# Mutating a nanobody against a Ligilactobacillus LpdD-like protein

The starting design is a nanobody that sits across helices and strands of its target, the LpdD-like chaperone-like domain-containing protein from Ligilactobacillus. Every structure and binding change here is a computational prediction, not an observation.

Target: MEQREFSVTLADYTITLTALQLGRDLFVSITGGDVPHIGTLTSYAKEGVLSLQQFPSHSGRVHKDNVLAERVLTTIKPYLQGNCVLTAGVHVDGITKEQIQASFTMVDQLAEKLAQWLKTEQIMTPLPQYKKS

Starting nanobody: QVQLVETGGGLVQAGGSLRLSCAASGNISNIIMMGWYRQAPGKQRELVAAITPYGFTKYADSVQGRFTISRDNAKNAVYLQMNSLTPEDTAVYFCNADIFDPDSESFFVDYWGQGTQVTVSS

The predicted pose of the binder on its target:
Amino acid sequence: MEQREFSVTLADYTITLTALQLGRDLFVSITGGDVPHIGTLTSYAKEGVLSLQQFPSHSGRVHKDNVLAERVLTTIKPYLQGNCVLTAGVHVDGITKEQIQASFTMVDQLAEKLAQWLKTEQIMTPLPQYKKS
Amino acid sequence: QVQLVETGGGLVQAGGSLRLSCAASGNISNIIMMGWYRQAPGKQRELVAAITPYGFTKYADSVQGRFTISRDNAKNAVYLQMNSLTPEDTAVYFCNADIFDPDSESFFVDYWGQGTQVTVSS
């Protein structure tokens, strides 16, 4: 079971993408900001079925975390060998226009990093996973 | 400014089918979700089905397996194929578009069509 973690910081906050390879299947968690959480669940089944679940929010104001997950999935889809499930939950208290726009930039960068890792897995034996603190 | 135009409503007998269409025009580049809500007399508006530009779908439990939402990204249009209709499906059906607008207070703005009546007779 291979695991990778990527982070990008922009506009005074960080988004982190964690990817866990479960055989041919992939689980991805996208979190960031002040209160990481699971706001949305986005799934891709091998035969092209795409589904979305948006979990209930306490406030009437909901960040559209699935927009972040969908951008990631679009980039990595060519390299998927099986099912993929993505969770997204990014929350910044008092989020600004700049920070909202930065989230798209950050997840696009994270998606590219993930795509490069997945591409390497397709070409060669998976590398040992190292985490440094 | 986004405009939504619905077509395809009408009267149908139980067990029948209808296909609703909704086309979006105007400042449409930032649409993040389109879909259908419905409101029956004396009830609150409820989600029926929604689809993102990337094809991810969600459905109300009451319509799962009977209704199918689809999208034509080139036309910025969504379609709702409604099969196995029952009288409980009788409602005004509204097209909705959720749009990212960084200049708005909440950064996301909902736009609504005027609604199209669907009536399912026993």

Numbering runs sequentially along each chain, not by an antibody scheme. The nanobody's CDR2 loop pairs with the target strand carrying Leu50 and Leu52 and leans on the helix around Glu70. CDR1 touches target Val67, while CDR3 reaches target Lys64 and the stretch from Thr96 to Phe104. Each mutant is built on and compared with the best design so far, called the template.

## Y54R

Tyr54 in CDR2 rests against target Glu70 and Thr74. What does arginine do here?

It is predicted to strengthen binding, and the mutant becomes the template. Arg54 keeps the Glu70 contact and hydrogen-bonds to Thr74, while binder Asp98 gains packing against target Lys64. A positive charge may suit the acidic Glu70, despite target Arg71 nearby.

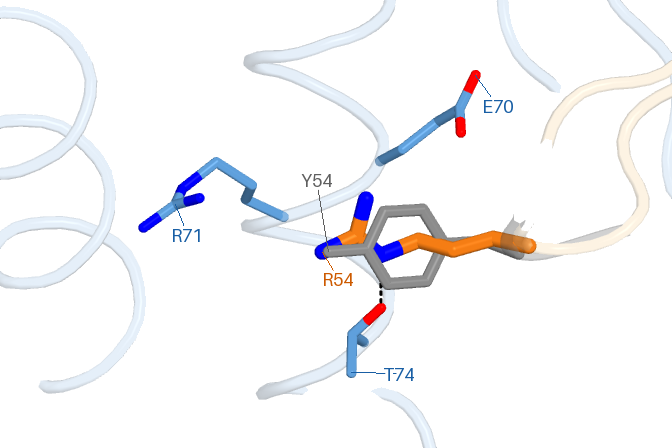
Y54R, with the old side chain gray, the new one orange, and target Glu70, Arg71 and Thr74 blue. These views use one predicted model apiece and draw its polar contacts as dashes; some don't hold up in repeat predictions, and the text doesn't count them.

## T57I/F100L/E105P

Binder Thr57 pairs backbones with target Leu50 and Leu52 and also hydrogen-bonds to Leu50 through its side chain. In CDR3, Phe100 touches target Ile100 and Phe104, while Glu105 has no lasting partner. What if all three change?

Together they are predicted to strengthen binding and are carried forward. Ile57 keeps only the backbone pairing, Leu100 keeps only Phe104, and Pro105 makes no consistent contact. Binder Arg54 trades its Thr74 bond for contact with target Arg71, and binder Phe56 and Phe107 release target Ser51 and Lys97, respectively. These contacts do not explain the gain, and no single mutation can be credited.

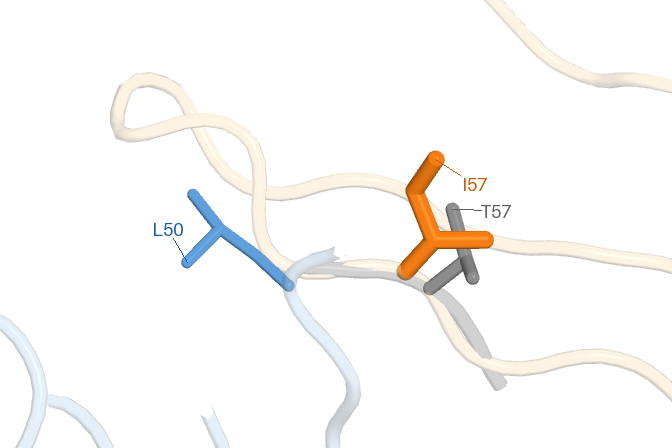
T57I beside target Leu50.

## K58W/D98Y/D103Y

Binder Lys58 touches target Leu52 and hydrogen-bonds to Gln54, while binder Asp98 and Asp103 form salt bridges with target Lys64 and Lys97. Can aromatic rings replace these charges?

The swap is predicted to weaken binding greatly, and the mutant cannot be placed reliably on the target. Lost charge pairing and added bulk are both plausible causes.

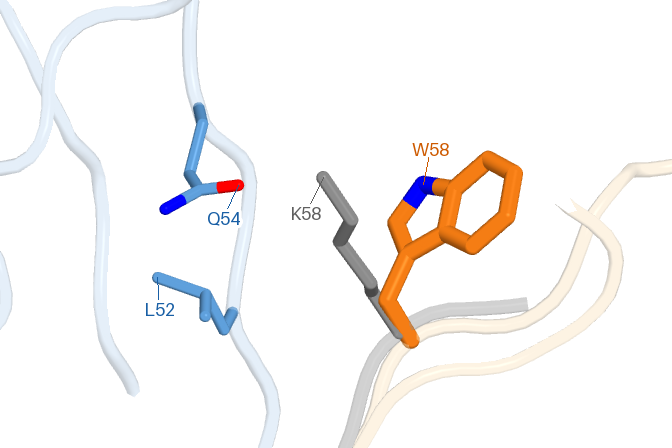
K58W laid onto the template's pose, with target Leu52 and Gln54.

## R54Y

Binder Arg54 now lies against target Glu70 and Arg71. What happens if tyrosine returns?

Binding is predicted to weaken, so arginine stays. Tyr54 touches target Glu70 and Thr74 again. Removing the like charge beside Arg71 apparently does not repay the loss of arginine near Glu70.

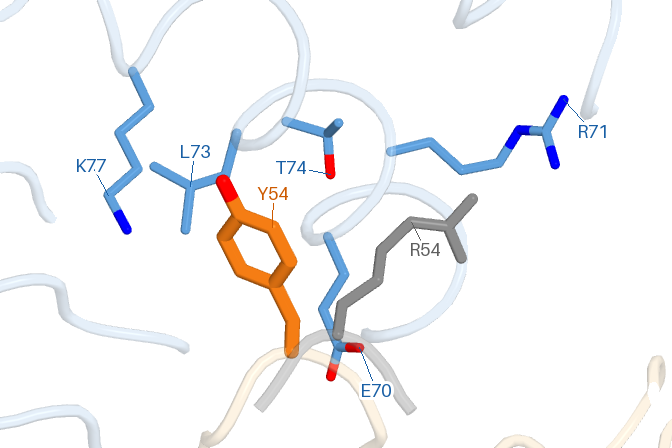
R54Y among target Glu70, Arg71, Leu73, Thr74 and Lys77.

## T52Y

Thr52 in CDR2 sits against target Glu70 and hydrogen-bonds to it. Can tyrosine's hydroxyl serve instead?

This mutation is predicted to weaken binding sharply, leaving no trustworthy model of the complex. The ring probably carries the hydroxyl too far out and crowds the site.

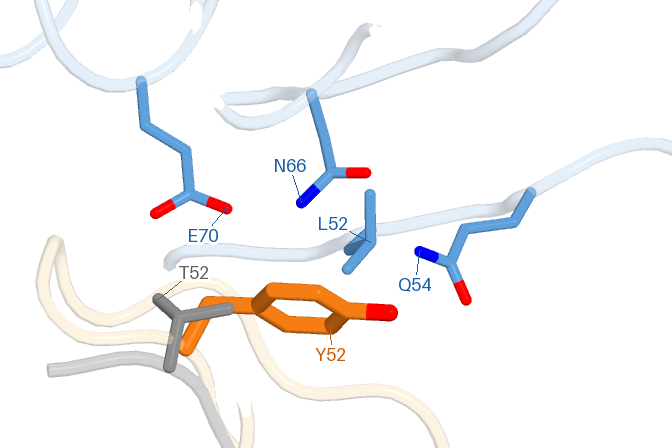
T52Y laid onto the template's pose, with target Leu52, Gln54, Asn66 and Glu70.

## F107Y

Phe107 in CDR3 lies on target Ile95 and Ile100. What does an added hydroxyl bring?

Predicted binding is essentially unchanged, and the template keeps phenylalanine. Tyr107 retains both contacts and hydrogen-bonds to the Ile95 backbone, which may only compensate for bonds given up with water.

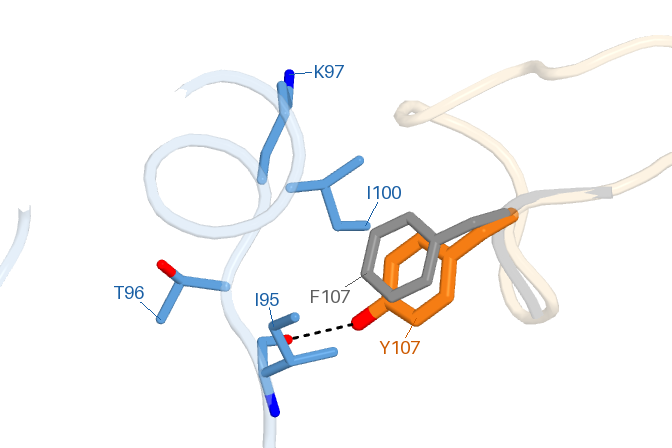
F107Y with target Ile95, Thr96, Lys97 and Ile100.

## P102L

Pro102 in CDR3 touches only target Lys97. How does leucine fare?

It is predicted to strengthen binding and joins the template. Leu102 spans target Lys97, Ile100 and Gln101, and binder Phe107 regains its Lys97 contact. The longer nonpolar side chain likely buries more of this helix, though releasing proline's backbone constraint could also help.

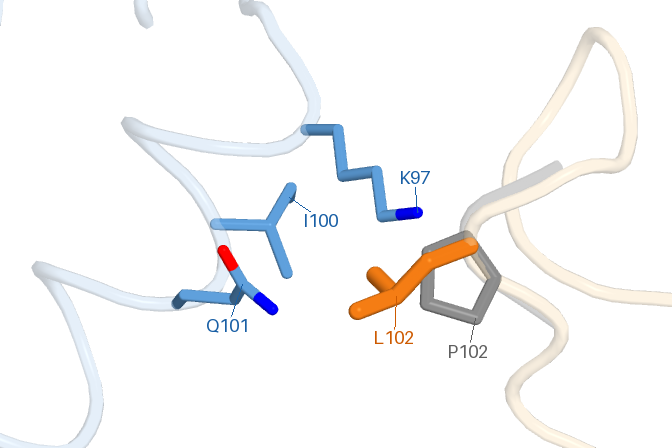
P102L with target Lys97, Ile100 and Gln101.

## D103Y

Binder Asp103 forms a salt bridge with target Lys97. What does tyrosine do as a lone mutation?

The change is predicted to weaken binding and is dropped. Tyr103 only grazes Lys97, so the ring seems to offer little in exchange for the charge pair.

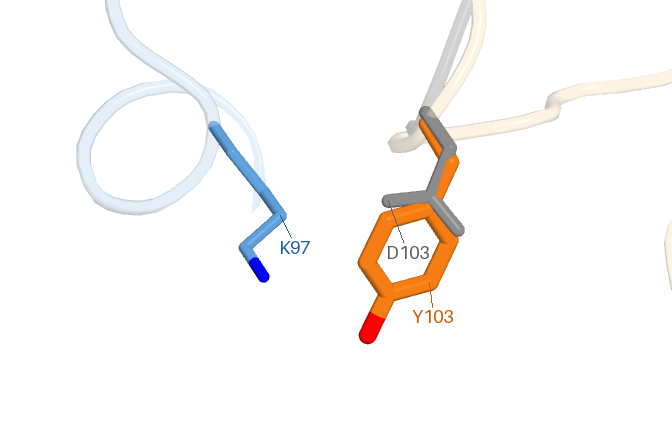
D103Y beside target Lys97.

## R54Y with Leu102 in place

Binder Arg54 rests on target Glu70, close to Arg71. Does tyrosine behave differently in the updated template?

Again it is predicted to weaken binding, and arginine remains. Tyr54 touches target Glu70 and Thr74, binder Phe56 regains target Ser51, and binder Asp98 loses packing against target Lys64. The repeat supports a preference for positive charge near Glu70, although no salt bridge is modelled.

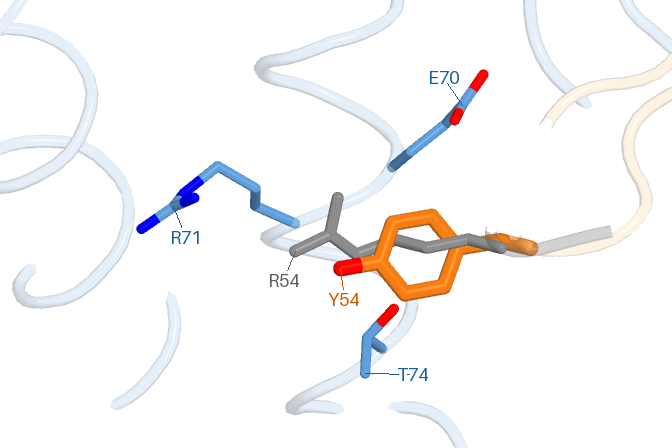
R54Y with target Glu70, Arg71 and Thr74.

## T52R/S106Y/F108Q

In the nanobody, Thr52 hydrogen-bonds to target Glu70, Ser106 has no regular partner, and Phe108 leans on target Lys64. What follows from replacing them together?

Binding is predicted to weaken greatly, with no dependable docked arrangement. Crowding at position 52 or losing the ring at 108 could be responsible, but this mutant cannot separate the effects.

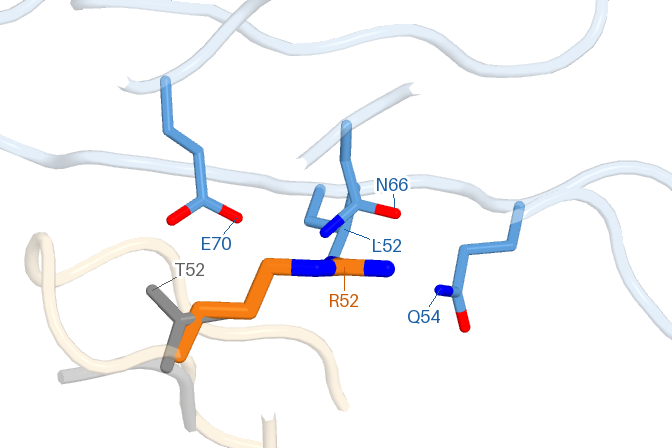
T52R laid onto the template's pose, with target Leu52, Gln54, Asn66 and Glu70.

## I32L

Ile32 in CDR1 meets target Val67. Is its isomer leucine interchangeable with it?

Leucine is predicted to weaken binding, so isoleucine stays. Leu32 still touches Val67, but binder Asp98 loses its packing against target Lys64. Moving the branch point may disturb the neighboring fit.

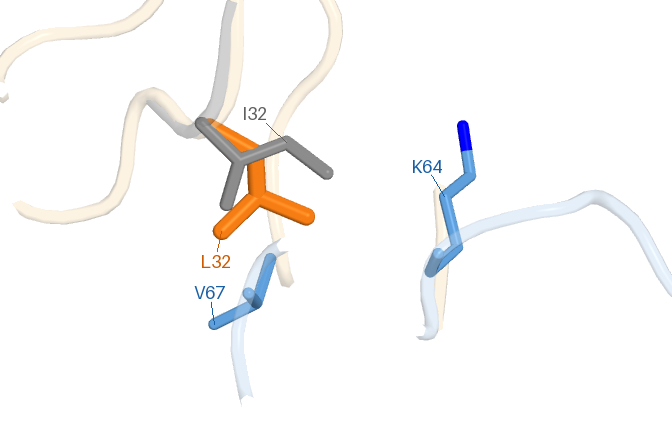
I32L with target Lys64 and Val67.

## F107Y with Leu102 in place

Binder Phe107 now covers target Ile95, Thr96, Lys97 and Ile100. How does tyrosine fare in this setting?

It is predicted to leave binding about the same and is not adopted. Tyr107 keeps those contacts and hydrogen-bonds to the backbones of Ile95 and Lys97. Once more, the cost of shedding water may cancel the benefit.

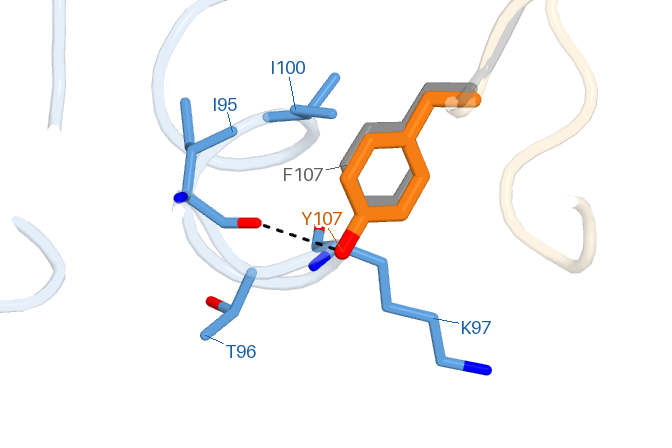
F107Y with target Ile95, Thr96, Lys97 and Ile100.

## F56L

Phe56 in CDR2 nestles between the target's strand residues Thr42 and Leu50 and its helix residues Glu70 and Leu73. Can leucine fill that space?

The mutation is predicted to weaken binding severely and is discarded. Leu56 keeps Thr42, Leu50 and Glu70 and adds target Leu52, but no longer reaches Leu73. The larger, flat ring probably fills the gap between strands and helix more completely.

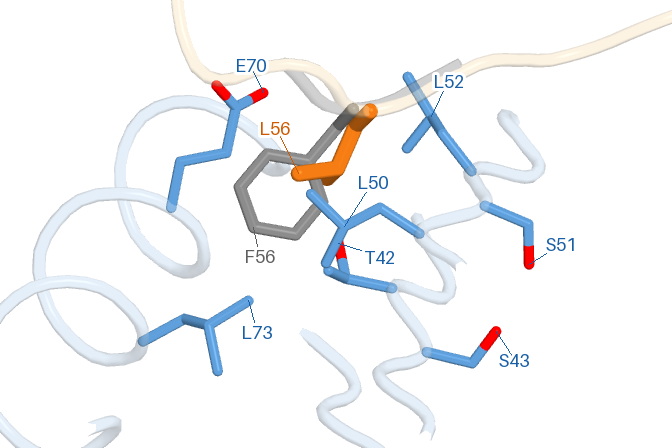
F56L among target Thr42, Ser43, Leu50, Ser51, Leu52, Glu70 and Leu73.

## T52N

Binder Thr52 both touches and hydrogen-bonds to target Glu70. Will asparagine, another small polar residue, do the same job?

It is predicted to weaken binding greatly, and no reliable placement emerges. With tyrosine also disfavored, the site seems to depend on threonine's particular shape and hydroxyl position.

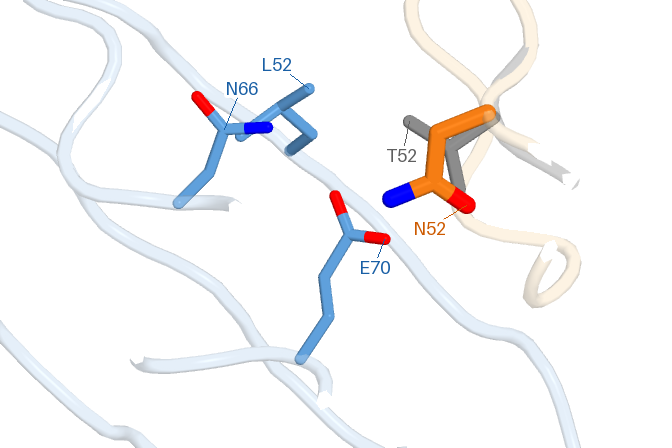
T52N laid onto the template's pose, with target Leu52, Asn66 and Glu70.

## F108L

Phe108 in CDR3 lies against target Lys64. What does leucine do in its place?

Binding is predicted to weaken sharply, and the mutant's position on the target becomes uncertain. An aromatic face may suit lysine's long chain and positive tip in a way leucine cannot match.

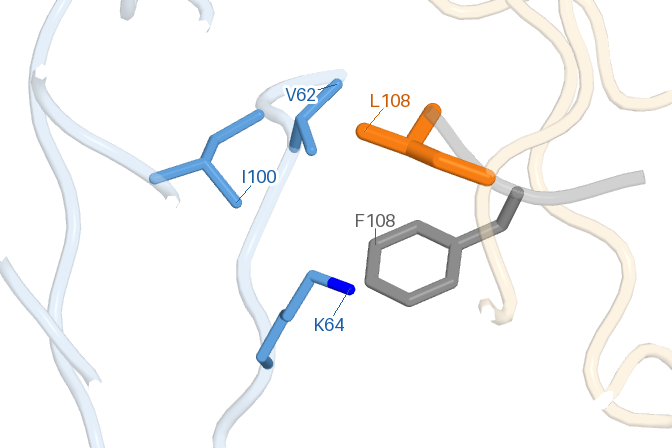
F108L laid onto the template's pose, with target Val62, Lys64 and Ile100.

## Y54R/T57I/F100L/P102L/E105P

The best design overall carries these five mutations and is predicted to bind far more strongly than the starting nanobody, with a confidently modelled interface.

Final nanobody: QVQLVETGGGLVQAGGSLRLSCAASGNISNIIMMGWYRQAPGKQRELVAAITPRGFIKYADSVQGRFTISRDNAKNAVYLQMNSLTPEDTAVYFCNADILDLDSPSFFVDYWGQGTQVTVSS

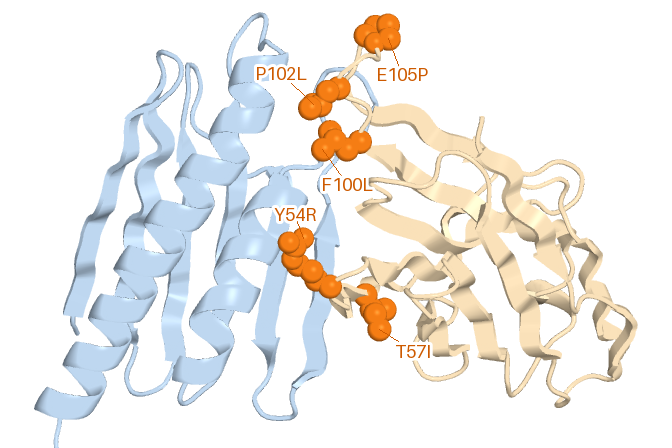
The whole final complex, with the target pale blue, the nanobody pale orange and the changed side chains as orange spheres.

## What this target wants

In CDR2, the predictions favor threonine at 52 bonded to target Glu70, arginine over tyrosine at 54, and phenylalanine at 56 reaching target Leu73. Position 57 pairs with the target strand through its backbone, as either threonine or isoleucine. In CDR1, isoleucine at 32 is preferred to leucine against target Val67.

In CDR3, they favor leucine at 102 along the target helix, aspartate at 103 facing target Lys97, and phenylalanine at 108 against target Lys64. Binder Lys58 and Asp98 look worth keeping, though they change only within a group, as do the adopted Ile57, Leu100 and Pro105. Position 107 accepts phenylalanine or tyrosine, with no predicted reward for the extra hydrogen bonds.

The predictions argue against replacing binder Thr52, shrinking the rings at 56 and 108 to leucine, or trading salt bridges for aromatic bulk.